Student: How does a binder hold a surface where greasy leucines and a tryptophan lie among polar loops and charged side chains? The target is an AlpA family phage regulatory protein from Enterobacterales, and the binder is a nanobody, numbered sequentially rather than by an antibody scheme.

The target sequence is: MKAQNHSLSALPTTGMIRPKNLALLLGISESTIWRKVKNGTLPRPIKLSERVSAFDAIEINHWLVECRGETL

The starting nanobody is: QVQLVESGGGSVQAGGSLRLSCAASGSVSRIIIMGWFRQAPGKEREGVAALLTIIGETYYADSVKGRFTVSLDNAKNTVYLQMNSLKPEDTALYYCAALLRLNDDEDDLKFKQYWGQGTQVTVSA

In silico complex, binder last:
């Protein structure tokens, strides 16, 4: 039995995604973004400055694969 | 469930331009990202450009920034990739992709990515 071919990649890009944009993309609040970061269910962002953080698109892609669902 | 149909591929000389189109049908209201991937012979598929459909924010691979532009026509549920200043290394099979949010539970988010069949872009020196 061979393993299934896994070609899923959720974001077709590289770069940084600001928390506000990630929240809008996922349809959740920014506070839920930070709650998920704090409890480890979302990757940690990179601090770009003291007041600016952003998510690595590659890490978000991996996370979206972990959230893969199946159609019923 | 969505279907994605790419068009607009072809052959062009280096420095030229092409515009790819990807029409989405089906459960298009569930799409949260549309974008483009490419795969050259013997290489892994790589992300090229993406557009977050709700807010219109765009993201690009470093290798295409300033040359490629992704855009969306919401009325037609069609995403475009305008490719300018094409180089031989842009030669690849280009795939449209759409990421769908499958459920509304904030605490148990589920997603699925759908793919088109691809359209060939060939850039000669």

Tutor: It has to cover nonpolar patches without stranding polar groups away from water. All the structures and binding outcomes here are computed, and none is measured. At the start, CDR1 and CDR2 meet the target's helical Leu24 and Leu25, while CDR3 reaches from its Arg35 across to Trp63 and Gly69.

Student: With that design as the current lead, what does Leu52→Arg + Leu109→Val do?

Tutor: Predicted binding is reduced. In the lead, CDR2's Leu52 rests on target Leu25, and CDR3's Leu109 on target Ile28 and Trp63. The mutant has no reliable pose, so its contacts are unknown. A charge beside leucine or a shortened hydrophobic side chain could each be costly.

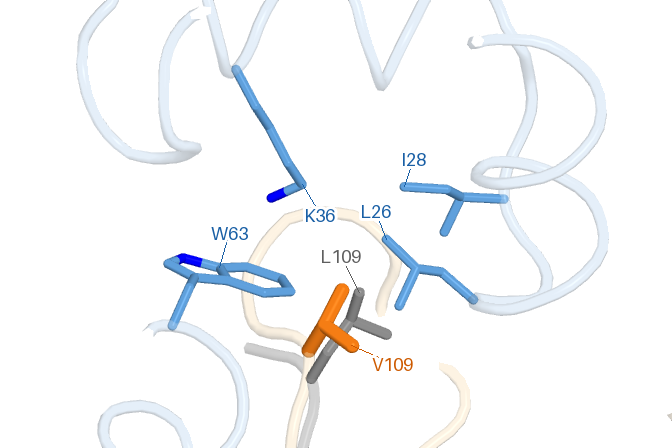
Leu109→Val near target Leu26, Ile28, Lys36 and Trp63, with the old side chain gray, the new one orange and target residues blue. The close-ups each come from a single predicted structure, whose polar contacts are dashed; the text goes by what most predictions agree on, which may be fewer bonds.

Student: What about Ile54→Val + Phe111→Leu?

Tutor: This mutant underperforms in silico. Ile54 in CDR2 only grazes target Leu24, but Phe111 in CDR3 nestles among target Leu26, Trp63, Leu64 and Cys67, with backbone hydrogen bonds to Cys67 and Gly69. Leucine may fill that space less well, though the mutant's placement is uncertain and both mutations remain suspects.

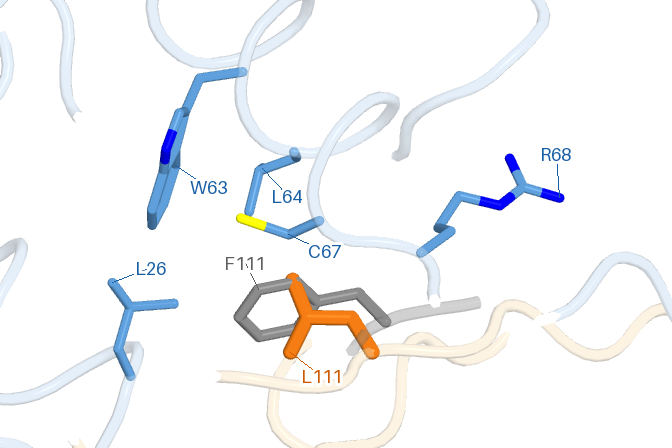
Phe111→Leu beside target Leu26, Trp63, Leu64, Cys67 and Arg68.

Student: And Ile54→Lys + Arg101→Lys?

Tutor: The pair is predicted to be helpful and becomes the current lead. Lys54 still just brushes target Leu24. In CDR3, Arg101 hydrogen-bonds to the target backbone at Leu26 and Gly27; lysine keeps the Leu26 bond and also lies against that residue. Binder Tyr59 picks up target Leu11. Lysine's slim chain may fit better, but neither mutation is tested alone.

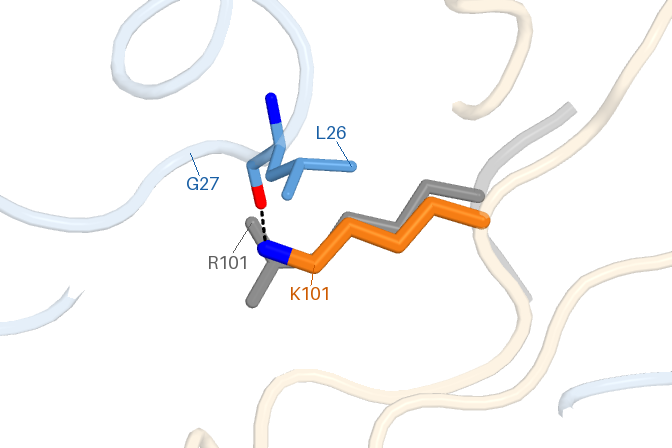
Arg101→Lys beside target Leu26 and Gly27.

Student: How does Ile32→Phe + Ile55→Phe fare?

Tutor: It gives a large predicted loss, with no trustworthy pose. Ile32 in CDR1 sits on target Leu25, and Ile55 in CDR2 on target Asn21 and Leu24. Rigid rings may be too bulky against this helix.

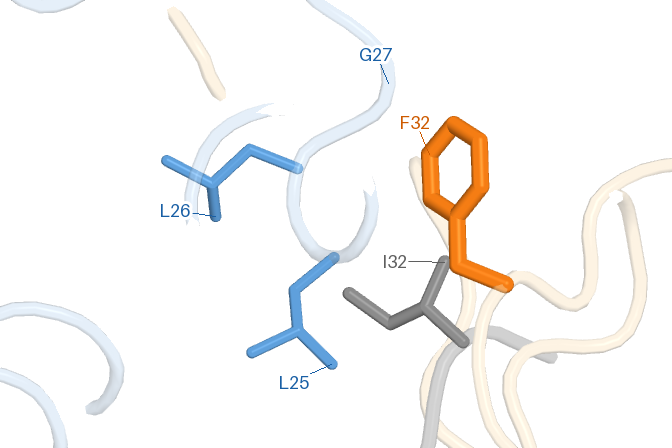
Ile32→Phe near target Leu25, Leu26 and Gly27.

Student: What happens with Ile32→Val + Asp108→Asn?

Tutor: Predicted binding is improved, and both mutations carry forward. Val32 touches target Leu25 more lightly, while CDR3 position 108 has no stable target contact either way. Binder Ile33 loses target Ala10, and binder Glu106 stops packing against target Thr32. The contacts don't explain the gain.

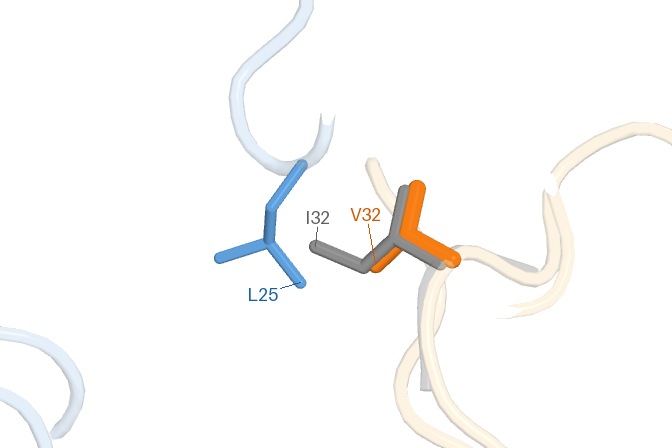
Ile32→Val beside target Leu25.

Student: And Ile33→Met + Tyr59→Gln?

Tutor: That is expected to reduce affinity. CDR1's Ile33 leans on target Leu25, whereas methionine finds no steady partner. CDR2's Tyr59 covers target Leu11, Pro12 and Ile17, but glutamine only skims Pro12 and Ala57. Binder Lys101 gains a backbone bond to target Gly27 and binder Glu106 regains target Thr32, apparently too little to offset the lost nonpolar packing.

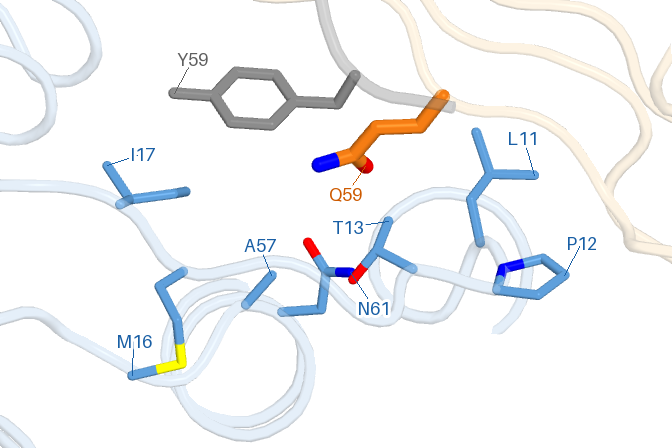
Tyr59→Gln among target Leu11, Pro12, Thr13, Met16, Ile17, Ala57 and Asn61.

Student: What of Lys101→Thr + Lys110→Arg?

Tutor: The mutant underperforms badly in silico and cannot be placed with confidence. Threonine may be too short to reach the backbone of target Leu26 as Lys101 does. CDR3's Lys110 lies against target Gly69, where arginine's broader tip might also fit poorly.

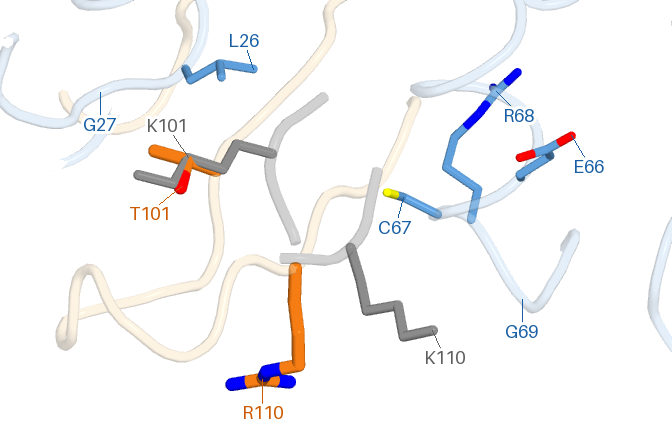
Lys101→Thr and Lys110→Arg near target Leu26, Gly27 and the stretch from Glu66 to Gly69.

Student: How about Tyr59→Asn + Glu106→Gly?

Tutor: Predicted binding is sharply reduced, and the pose is unresolved. Asparagine offers little to the nonpolar patch under Tyr59. In the lead, CDR3's Glu106 packs against target Ile28, hydrogen-bonds to Thr32, forms a salt bridge with Arg35 and bonds through its backbone to Lys36. Glycine removes that side chain and may loosen the loop.

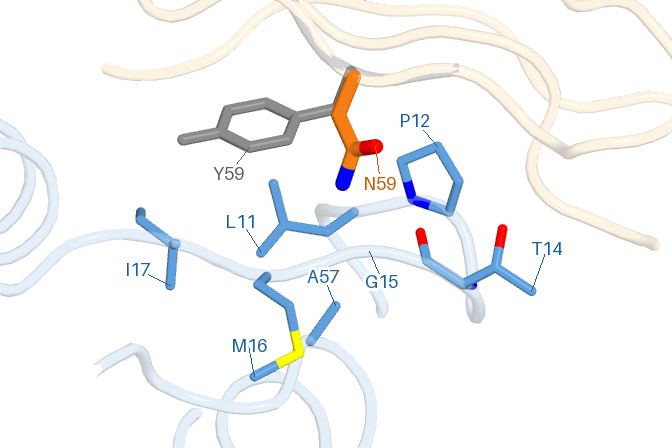
Tyr59→Asn, overlaid on the earlier design's pose, near target Leu11, Pro12, Thr14 to Ile17 and Ala57.

Student: And Glu106→Met + Lys112→Trp?

Tutor: These are predicted to be very harmful, leaving no dependable pose. Methionine cannot replace Glu106's charge pairing with target Arg35, and tryptophan cannot replace the salt bridge from CDR3's Lys112 to target Glu70. Either loss could matter.

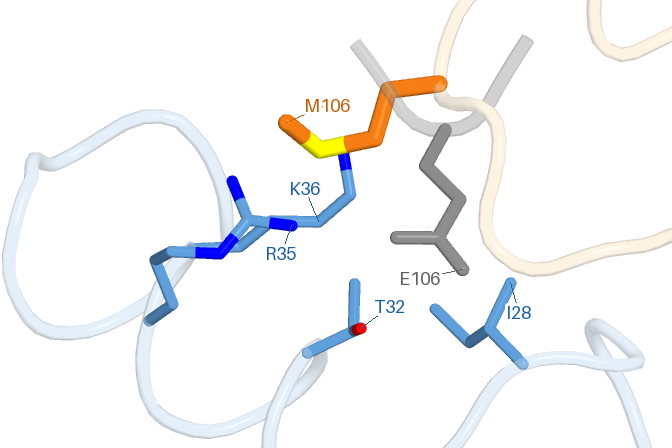
Glu106→Met near target Ile28, Thr32, Arg35 and Lys36.

Student: What does Leu102→Phe + Tyr114→Lys do?

Tutor: A large predicted loss results. In CDR3, Leu102 lies on target Gly69 and Glu70, but phenylalanine meets Leu72 instead, and position 114 loses its faint touch on target Thr71. Three more contacts vanish: binder Glu106 with target Arg35, binder Phe111 with target Trp63, and binder Gln113 with target Leu8. That suggests a disturbance across the loop.

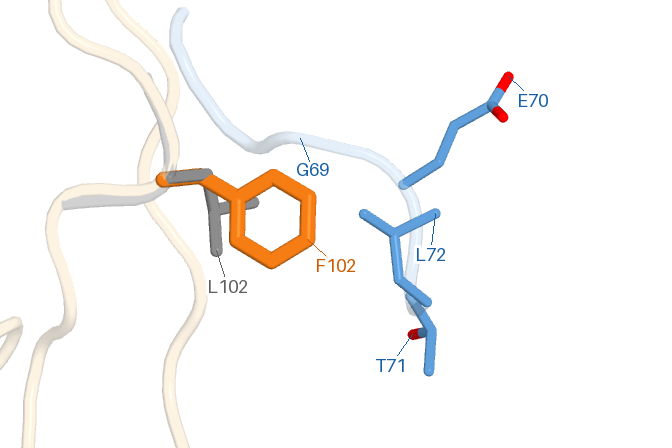
Leu102→Phe near target Gly69, Glu70, Thr71 and Leu72.

Student: What about Ile33→Val + Asp107→Gln?

Tutor: Predicted binding is essentially unchanged, so the current lead stays. Val33 keeps target Leu25 and adds Ala10, which binder Phe37 loses. CDR3 position 107 only grazes target Arg35 and Lys36 with either side chain. Binder Arg45 reaches target Asn5 and binder Lys101 bonds to target Gly27's backbone, with no net predicted benefit.

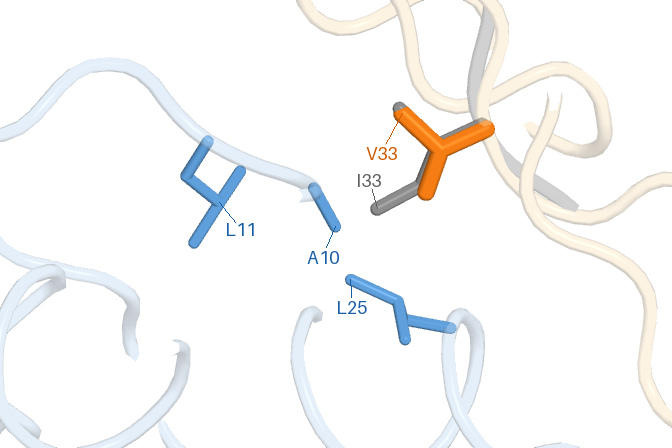
Ile33→Val near target Ala10, Leu11 and Leu25.

Student: And Ile55→Ser + Glu57→Val?

Tutor: This CDR2 mutant outperforms in silico and takes over as the current lead. Ser55 keeps target Asn21 but gives up Leu24, while position 57 brushes Asn21 before and after. A small polar residue may suit that asparagine, or shedding glutamate's charge may help; the contacts don't settle it.

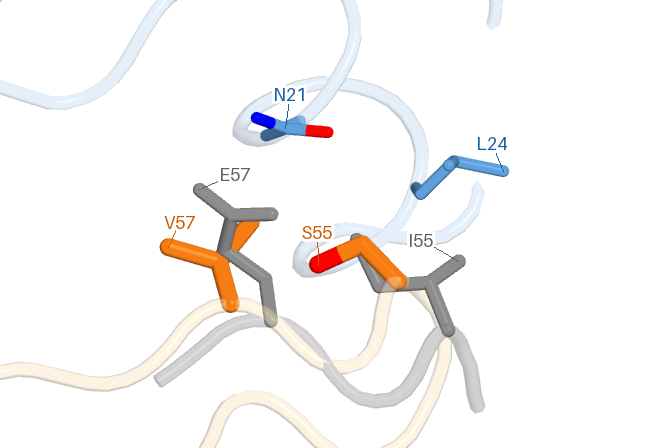
Ile55→Ser and Glu57→Val near target Asn21 and Leu24.

Student: How does Tyr59→Met + Asp107→Gln fare?

Tutor: It is expected to enhance affinity, and both mutations join the lead. Tyr59 by now covers target Pro12, Gly15, Met16 and Ile17, with a hydrogen bond to Met16's backbone; methionine retains Pro12, Gly15 and Ile17. Asp107, which here pairs with target Arg35, gives way to a glutamine that just skims Lys36. Binder Val57 settles onto target Asn21 and binder Asp62 onto target Thr14, while binder Glu106 loses its bond to target Thr32. Flexible methionine may seat CDR2 better, but Gln107 could contribute, since its earlier neutral showing involves another partner and another lead.

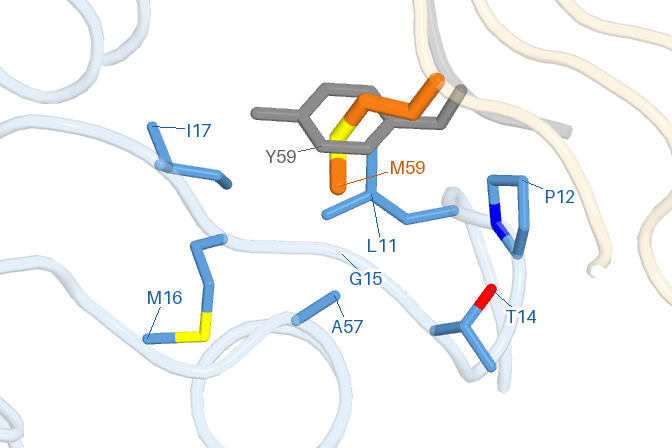
Tyr59→Met near target Leu11, Pro12, Thr14 to Ile17 and Ala57.

Student: What happens with Met59→His + Lys110→Trp?

Tutor: Predicted binding is greatly reduced, and no clear pose emerges. Histidine is more polar than methionine and may suit target Pro12 and Ile17 poorly. Tryptophan may crowd target Gly69, where Lys110 rests.

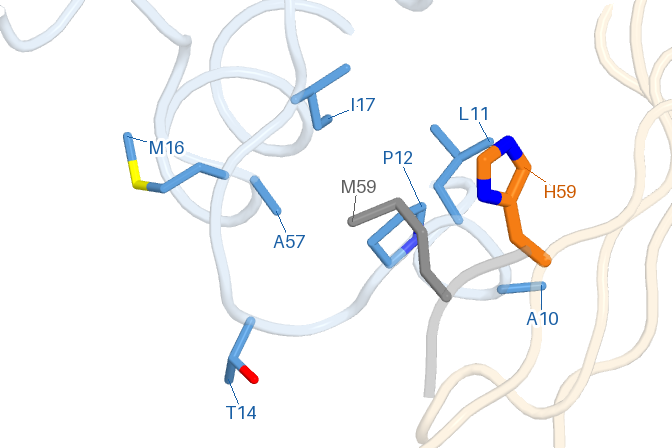
Met59→His near target Ala10 to Pro12, Thr14, Met16, Ile17 and Ala57.

Student: And Ala50→Leu + Lys112→Pro?

Tutor: The predicted loss is large, and the mutant's contacts cannot be assigned. CDR2's Ala50 sits against target Leu11 and Pro12, perhaps with no room for leucine. Proline removes the charge that pairs with target Glu70 and restricts the backbone next to binder Phe111.

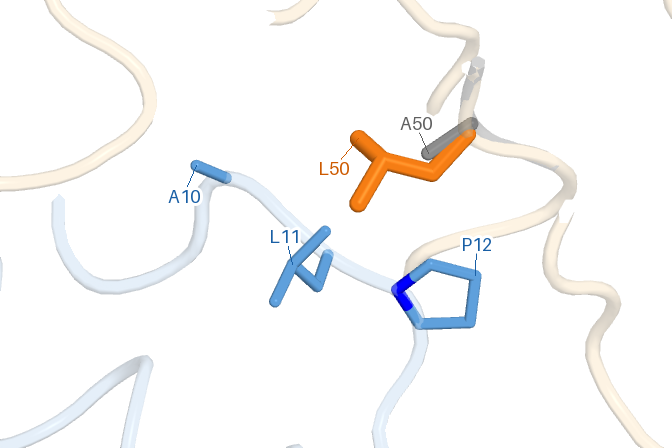
Ala50→Leu, overlaid on the earlier design's pose, near target Ala10, Leu11 and Pro12.

Student: What about Leu99→Tyr + Phe111→Leu?

Tutor: It underperforms severely in silico, without a credible pose. CDR3's Leu99 touches target Ala10 and Leu64, where tyrosine may be too large. Both mutants carrying Leu111 show predicted losses, which points to the ring at target Trp63, though each has a second mutation.

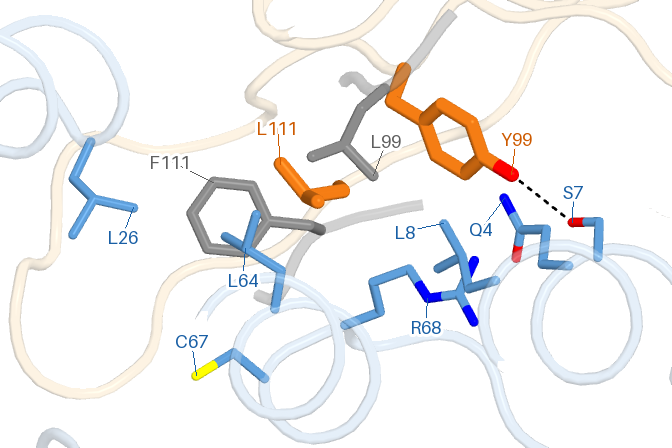
Leu99→Tyr and Phe111→Leu near target Gln4, Ser7, Leu8, Leu26, Leu64, Cys67 and Arg68.

Student: Which design comes out best overall?

Tutor: The current lead, carrying Ile32→Val + Ile54→Lys + Ile55→Ser + Glu57→Val + Tyr59→Met + Arg101→Lys + Asp107→Gln + Asp108→Asn. It far outperforms the start in silico, and its interface is confidently predicted.

Its sequence is: QVQLVESGGGSVQAGGSLRLSCAASGSVSRIVIMGWFRQAPGKEREGVAALLTKSGVTMYADSVKGRFTVSLDNAKNTVYLQMNSLKPEDTALYYCAALLKLNDDEQNLKFKQYWGQGTQVTVSA

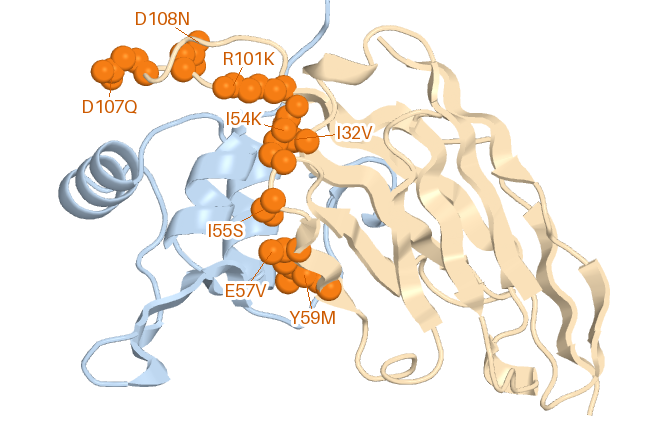
The final complex, with the target pale blue, the binder pale orange and side chains that differ from the start as orange spheres.

Student: So what does this target want from a binder?

Tutor: With the caution that every mutation comes paired, the predictions favor compact nonpolar contacts bordered by polar ones. In CDR3, that means Phe111 among target Leu26, Trp63, Leu64 and Cys67, with leucines at binder positions 99 and 102. They also favor Lys101 reaching target Leu26's backbone, Lys110 at target Gly69, Lys112 paired with target Glu70, and glutamate at 106, although its salt bridge is absent from the final model.

In CDR1 and CDR2, they favor aliphatic residues at 32, 33 and 52 over target Leu25, and Ser55 with Val57 at target Asn21. Around target Pro12, they prefer a small Ala50 and a flexible, nonpolar Met59. They argue against new aromatic bulk at 32, 55, 99, 102 or 110, against glutamine, asparagine or histidine at 59, and against giving up the ring at 111 or the charges at 106 and 112.